Editing a minibinder against a Schleiferia thermophila chemotaxis protein

The target was the chemotaxis signal transduction protein from Schleiferia thermophila.

Target sequence: MIKKDNIDKPTGYYLFYTLGGHGFCAPIECVEVVLGAATPTAMPVREKGFLGVLQVHEQLIPVFSGFELLGLSPIPLDPSQRIIVFNGSKTVFSDSENIQNVGLLVEDIIGVASVESYKHYRLNFPASDTEEYVSMFIDEQNQKYIHLPLAKYFEKISLQKDIYELINNAERTILKNE

Starting binder sequence: MEEDITEEEAIAEARRLRAEARAKGARFVLLRIENDGRDANGNPIELIKPLNPLSPDADEEIREFFKIVDWYRRRQ

Modelled complex:
Amino acid sequence: MIKKDNIDKPTGYYLFYTLGGHGFCAPIECVEVVLGAATPTAMPVREKGFLGVLQVHEQLIPVFSGFELLGLSPIPLDPSQRIIVFNGSKTVFSDSENIQNVGLLVEDIIGVASVESYKHYRLNFPASDTEEYVSMFIDEQNQKYIHLPLAKYFEKISLQKDIYELINNAERTILKNE
Amino acid sequence: MEEDITEEEAIAEARRLRAEARAKGARFVLLRIENDGRDANGNPIELIKPLNPLSPDADEEIREFFKIVDWYRRRQ
């Protein structure tokens, strides 16, 4: 008897959040911490969605607007918003020794839930230059949640190089003064 | 008058929250800490640790989270 599994069926717990009224999620092990709204320190960087840097413990974290990264209208910072701090090593493949944590400004945090009982679809991006896959979950209320492929996103934008170079230079200055 | 929650108290609260989530289903499992500390702009900081009810290393996750909490407390 040949055993057939849904080998790519995701399990475990995800953090669910919103942007522009749309649902998104990330595996909970990718999340370092969630911060209340905070104003990042602006940097002279011309990258889409980059808001600046924020010091969290011993690290200087680049913060991106989830709205602008998705092509949604930018909105002013609002105390009800949250910054999800993603663990760099767990979100981006650790091919690099210097994987920084990354902050994502989002509209709201919905909560944490297991996705095992949700409907799951793997979406192919027809316009993608690679075989990038996006997981979409549908709960029992037919609400849709997209697992954003943040690793690929941050790797693809040229900002990853420029921002990381700026962050490394700023860390030498800021942490040195600590 | 509210005292700062200690690391050990946070571990105990996280255990309670995880047990409650397992009993009622795994929803809204967040450890939330309202800190007296402020960020670099003077704003109050709320720190949130999403909790996995089935984590094999749950206490260690809270200890790691508390490094961030302690850091914010020291910068007042």

Nothing here was measured in a lab; the structures and the effects on binding were all computed predictions.

Round 1 made the edit Ala26→Leu in the binder, and the modelled complex seemed more loosely bound than with the starting design. Ala26 sat in a loop and only grazed target Val112. The larger leucine found no lasting partner, while binder Asn52 lost its contact with target Ile28 and binder Leu54 came off target Tyr13. The starting design remained the incumbent, meaning the best so far and the base for the next edit.

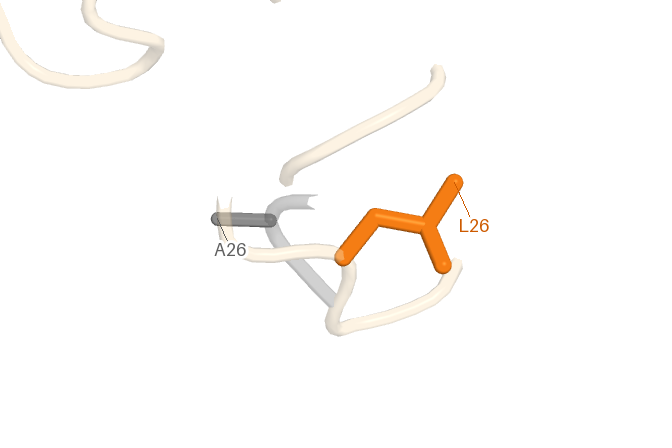
Ala26→Leu with the old binder laid onto the new pose, the old side chain gray and the new one orange; target residues are blue in close-ups, but none is near enough to draw here. The close-ups each come from a single predicted structure, whose polar contacts are dashed; the text counts only contacts that most of the models share.

For the Phe28→Trp variant in round 2, predicted binding deteriorated sharply. Binder Phe28, another loop residue, had rested against target Ile110 and Gly111. With tryptophan, the binder could not be placed reliably, so there were no new contacts to trust. A glycine lets a ring lie close to the target's backbone, and the larger indole may not have fitted the same way.

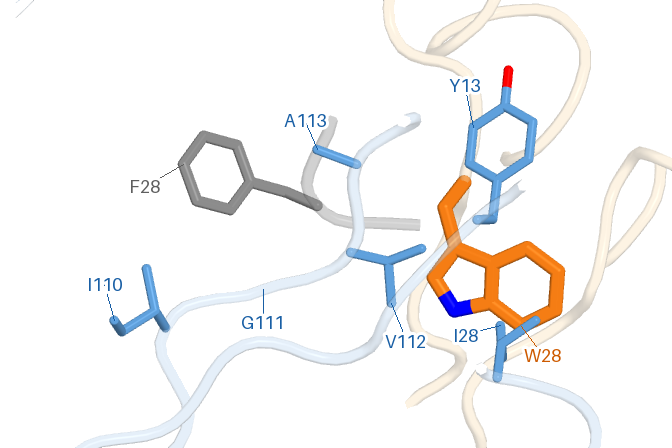
Phe28→Trp laid onto the earlier design's pose, with target Tyr13, Ile28 and Ile110 through Ala113.

Round 3 combined Asn41→Gln with Asn52→Leu, and my reading of the prediction was that they weakened binding greatly. Both asparagines were in binder loops: Asn41 had hydrogen bonded to the backbone of target Thr39, and Asn52 had leaned on target Tyr13 and Ile28. The variant had no dependable binding mode. One edit lengthened an amide side chain and the other removed a polar group, and either could have done the damage.

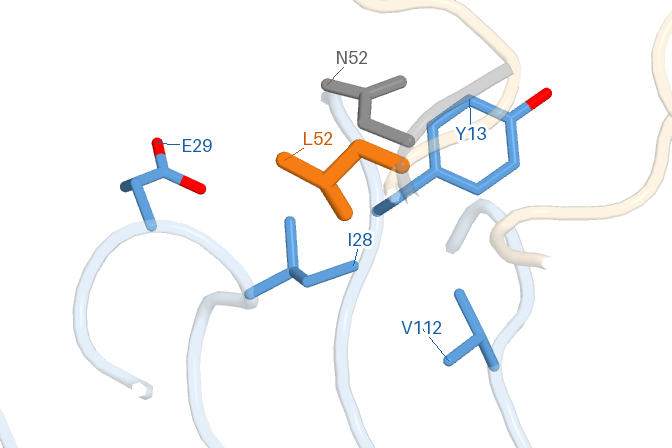
Asn52→Leu laid onto the earlier design's pose, with target Tyr13, Ile28, Glu29 and Val112.

After Ile48→Tyr in round 4, computed binding was worse than the incumbent's. Ile48, in the binder's second strand, had paired backbone to backbone with target Val34 and packed its side chain against the same residue. Where the tyrosine variant sat was uncertain. Backbone hydrogen bonds hold paired strands at a set distance, so a long aromatic side chain may have been too much for a space that suited isoleucine.

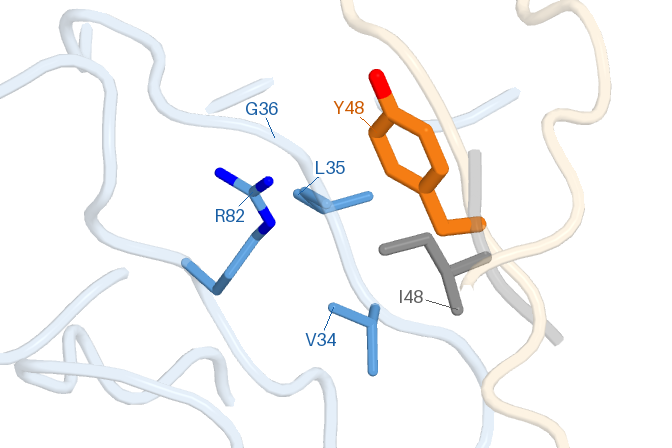
Ile48→Tyr with target Val34, Leu35, Gly36 and Arg82.

Round 5 was Lys67→Met, and the predicted affinity went down. Lys67, on the binder's second helix, had lain against target His57, and the variant gave no trustworthy pose. Methionine keeps a long, flexible chain but drops the charge, which hinted that lysine offered something beyond nonpolar contact.

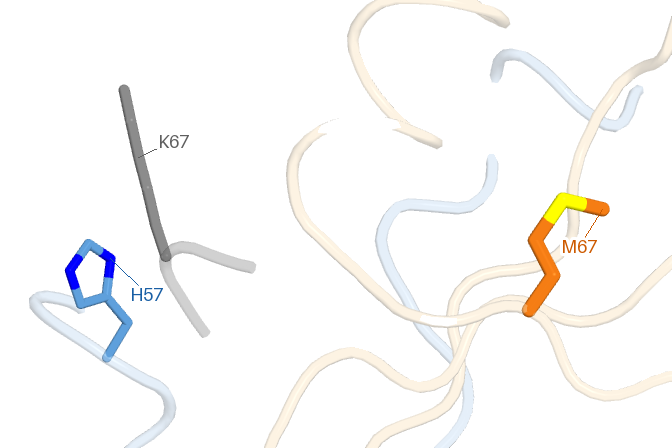
Lys67→Met laid onto the earlier design's pose, with target His57.

With Phe28→Asn and Leu54→Ile in round 6, the modelled complex seemed far more loosely bound. Binder Phe28 had covered target Ile110 and Gly111, and binder Leu54 had touched target Tyr13 from another loop. No clear arrangement emerged afterwards. Asparagine gave up most of the ring's surface and isoleucine moved a branch closer to the backbone, but their effects could not be separated.

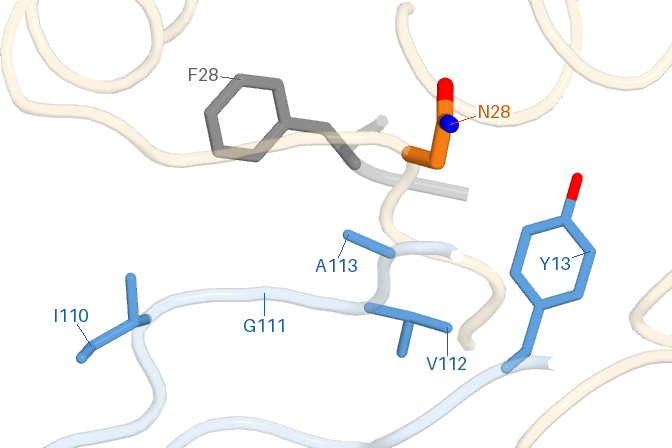
Phe28→Asn with target Tyr13 and Ile110 through Ala113.

For the Lys49→Arg variant in round 7, binding was predicted to deteriorate badly. Lys49, in the binder's second strand, had donated a hydrogen bond to the backbone of target Glu32. Arginine kept the positive charge, yet the binder's placement became unreliable. Its longer reach and flat guanidinium group may have suited that spot poorly, so an edit that conserves charge need not conserve fit.

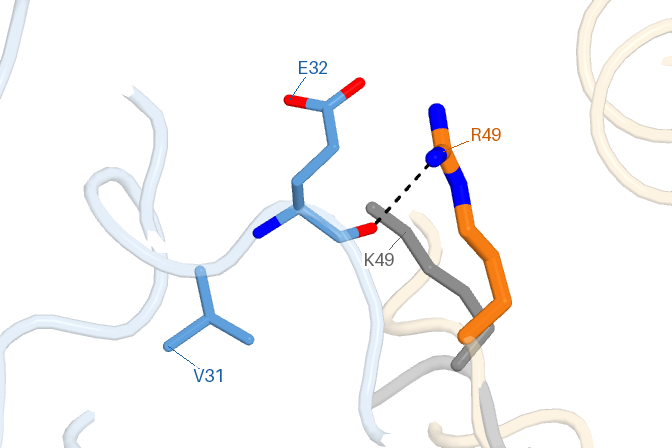
Lys49→Arg with target Val31 and Glu32.

Round 8 tried Asn52→Val alone, and going by the prediction it weakened binding a great deal. The binder's asparagine had contacted target Tyr13 and Ile28, whereas the valine's contacts could not be established. Both hydrophobic replacements here had now fared badly, though leucine had come with a second edit. Asparagine often stabilizes turns, so its job may have included shaping this loop.

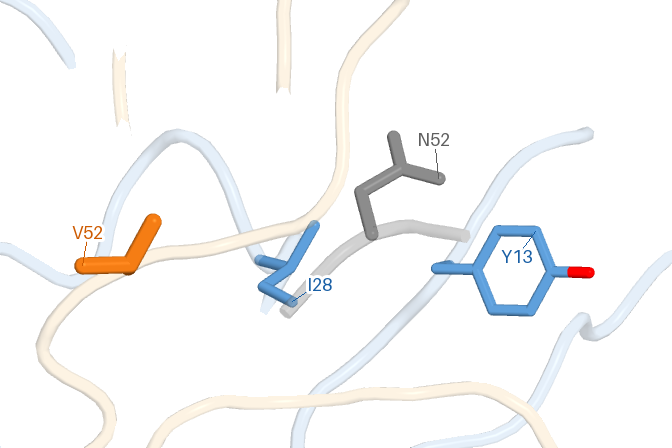
Asn52→Val laid onto the earlier design's pose, with target Tyr13 and Ile28.

After Phe28→Leu and Leu47→Glu in round 9, expected binding was much worse than the incumbent's. The first edit removed the ring that lay on target Ile110 and Gly111. The second put a charge in the binder's second strand, where Leu47 had only brushed target Val34 and Leu35. Lost packing and a less stable strand were both plausible, and without a credible pose I could not choose between them.

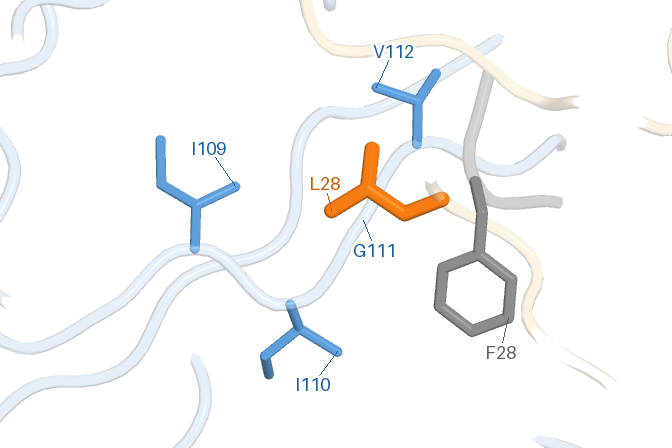
Phe28→Leu with target Ile109, Ile110, Gly111 and Val112.

Round 10 paired Arg27→Glu with Leu47→Phe, and the computed affinity dropped. Neither binder residue had been much engaged: Arg27 skimmed target Val112 from its loop, and Leu47 lay at the fringe of target Val34 and Leu35. The variant, with a reversed charge and a new ring, had no well-defined pose. Such faint contacts did not explain the loss.

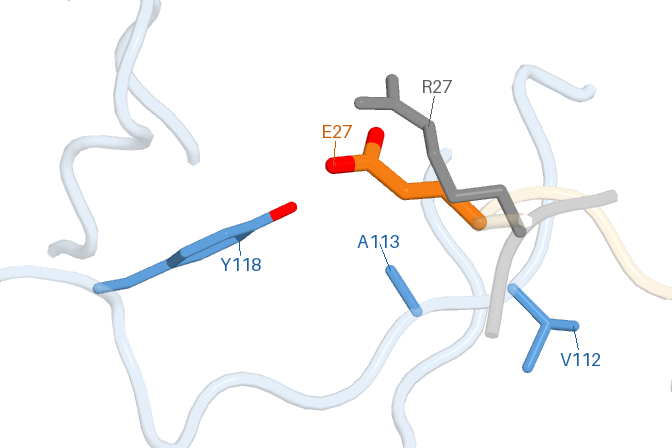
Arg27→Glu with target Val112, Ala113 and Tyr118.

With Arg32→Leu in round 11, the predicted complex seemed much more loosely held. Arg32, in the binder's first strand, had been close to target Arg82, positive charge beside positive charge. Leucine removed that apparent repulsion but left no convincing pose. The contacts did not show why; perhaps the arginine supported the binder's own structure.

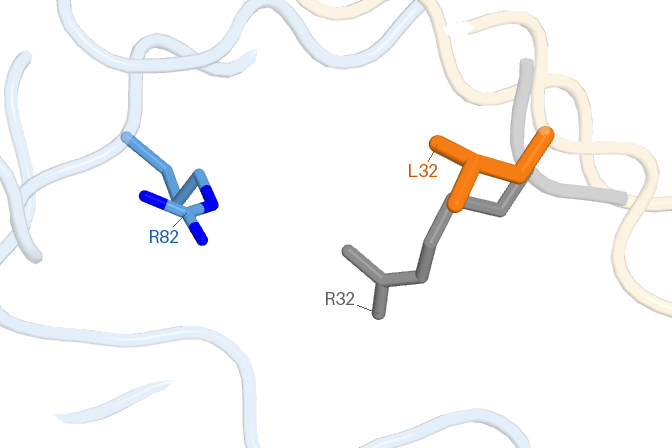
Arg32→Leu with target Arg82.

For the Lys67→Phe variant in round 12, modelled binding deteriorated. Unlike the lysine against target His57, the phenylalanine held no consistent contact, and the binder shifted. Binder Phe28 moved from target Ile110 and Gly111 onto target Tyr13, Ile28 and Val112, while binder Glu46 lost its salt bridge to target Arg82. Together with the methionine result, this suggested that a hydrophobic side chain did not suit this helix position.

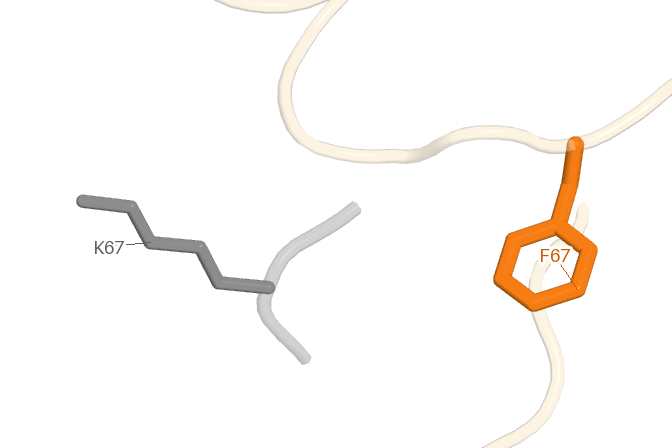
Lys67→Phe with the old binder laid onto the new pose and no target residue near enough to draw.

Round 13 tried Arg32→Thr, which by the prediction weakened binding. Threonine ended the close approach of like charges at target Arg82 but made no stable contact itself, and the binder again moved. Binder Asp39 and Ala40 gained hydrogen bonds to the backbone of target Thr39. In exchange, binder Lys49 lost its bond to target Glu32, binder Pro50 left target Val31, and binder Lys67 left target His57. Neither uncharged replacement for Arg32 had helped, and the starting design was still the incumbent.

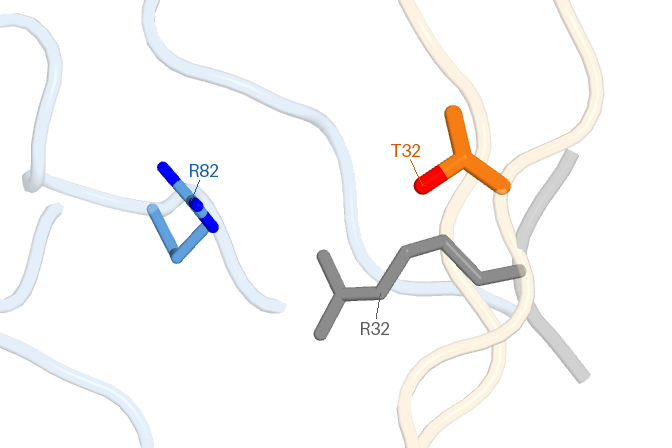
Arg32→Thr with target Arg82.

After Phe28→Gln and Trp71→Ser in round 14, predicted binding was far better than the incumbent's. Binder Gln28 exchanged the ring's packing on target Ile110 and Gly111 for a hydrogen bond to the backbone of that Ile110. On the binder's second helix, Trp71 had spread over target Gln55, Val56 and His57 and bonded to the histidine's backbone, whereas the small serine scarcely reached the histidine.

An exposed strand backbone offers hydrogen bonding partners that phenylalanine cannot satisfy, and glutamine may have had the reach that asparagine lacked in round 6. Removing the indole may also have let the helix settle differently. Neither edit was tested alone, so the credit belonged to the pair, and both were carried forward in the new incumbent.

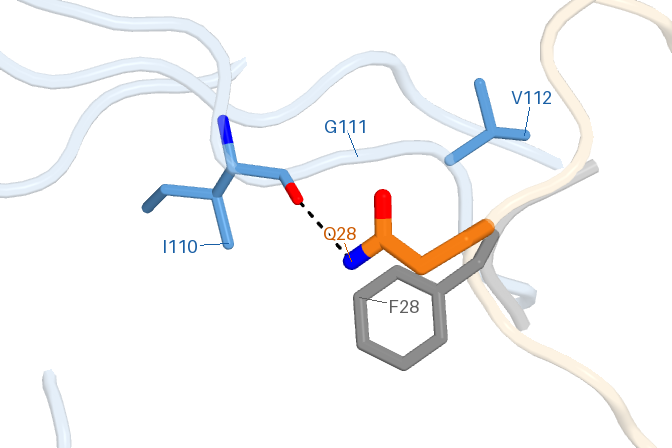
Phe28→Gln with target Ile110, Gly111 and Val112.

Round 15 added Pro50→Ala to that design, and the predicted affinity fell steeply. Pro50, in the binder's second strand, had nestled among target Leu15, Ile28, Val31 and Val34. The alanine variant could not be positioned with any certainty. Proline supplies both a nonpolar ring and a constrained backbone, and alanine probably filled this hydrophobic patch less well while loosening the chain. The edit was dropped.

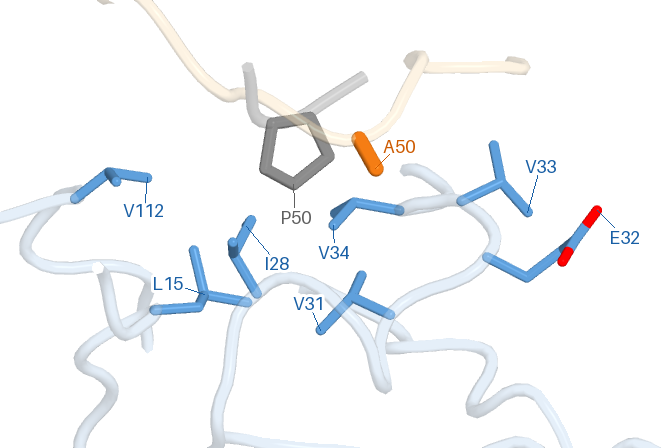
Pro50→Ala with target Leu15, Ile28, Val31 through Val34, and Val112.

With Leu51→Phe in round 16, the computed complex seemed far less tightly bound. Binder Leu51, in a loop, had made only glancing contact with target Ile28 and Val112, and phenylalanine kept no regular contact at all. Elsewhere, binder Ile48 gained packing against target Arg82, as did binder Arg73 against target His57. Those gains left the loss unexplained, and the incumbent stayed.

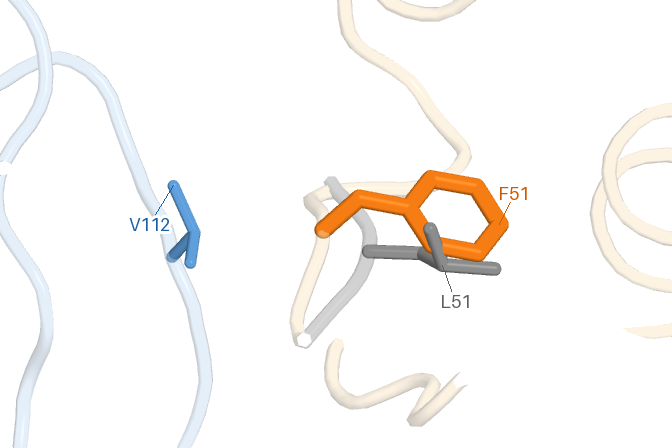
Leu51→Phe with target Val112, the old binder laid onto the new pose.

For the Arg75→Gln variant in round 17, predicted binding improved greatly. Arg75, in the binder's C-terminal tail, had hydrogen bonded to and lain against target Gln55, while glutamine merely grazed target Glu58. The gains appeared elsewhere: binder Ile48 packed against target Arg82, the backbone of binder Ser71 bonded to target Gln59, and binder Tyr72 met target Val33. Releasing the tail may have let the helix seat better. The Arg82 contact had also appeared in round 16, so it was no guarantee of improvement by itself. This edit was kept.

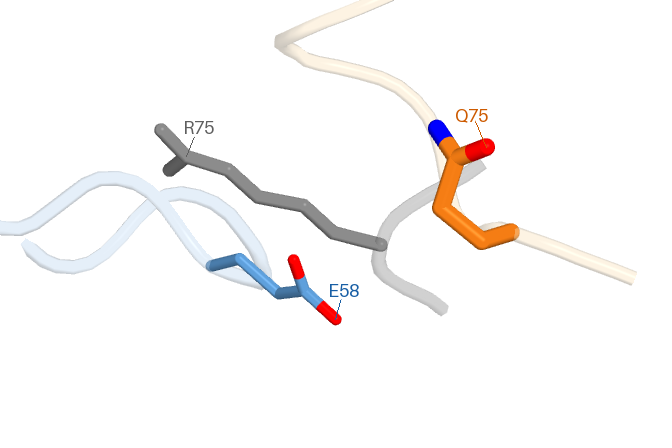
Arg75→Gln with target Glu58, the old binder laid onto the new pose.

The best design overall carried Phe28→Gln, Trp71→Ser and Arg75→Gln. It was predicted to bind far better than the start, with a confidently modelled interface.

Final binder sequence: MEEDITEEEAIAEARRLRAEARAKGARQVLLRIENDGRDANGNPIELIKPLNPLSPDADEEIREFFKIVDSYRRQQ

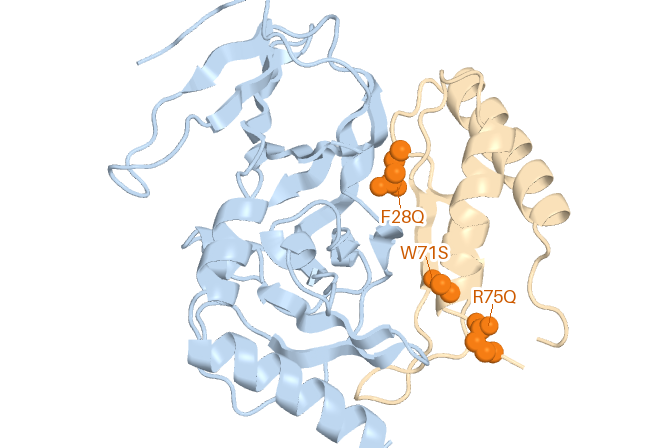
The whole final complex, with the target pale blue, the binder pale orange and the side chains that differ from the start as orange spheres.

What the predictions favored against this target began with strand pairing: binder Glu46 and Ile48 bonded to the backbones of target Gly36 and Val34, respectively. Compact nonpolar side chains suited that stretch, with binder Ile48 against target Val34 and Arg82, and binder Pro50 against target Leu15 and Val34. Nearby, the binder loop from Asp39 to Asn41 hydrogen bonded to target Thr39.

Around that core, the predictions favored glutamine at binder position 28 together with a small serine at 71, and glutamine over arginine at 75. In the final model, binder Gln28 bonded to target Asp108 and the backbone of target Ile109, while binder Arg27 covered target Ile110 and bonded to target Tyr145. The helix still supplied aromatic packing: binder Phe65 met target Val33, and binder Tyr72 lay across target Val33, Val56, Gln59 and Ile61 while bonding to target Glu32.

The predictions argued against extra bulk at binder positions 26, 48 and 51, tryptophan at 28, alanine at 50, arginine at 49, and hydrophobic replacements for Asn52 or Lys67. They also favored keeping binder Arg32 over leucine or threonine, even though it still sat beside the like charge of target Arg82.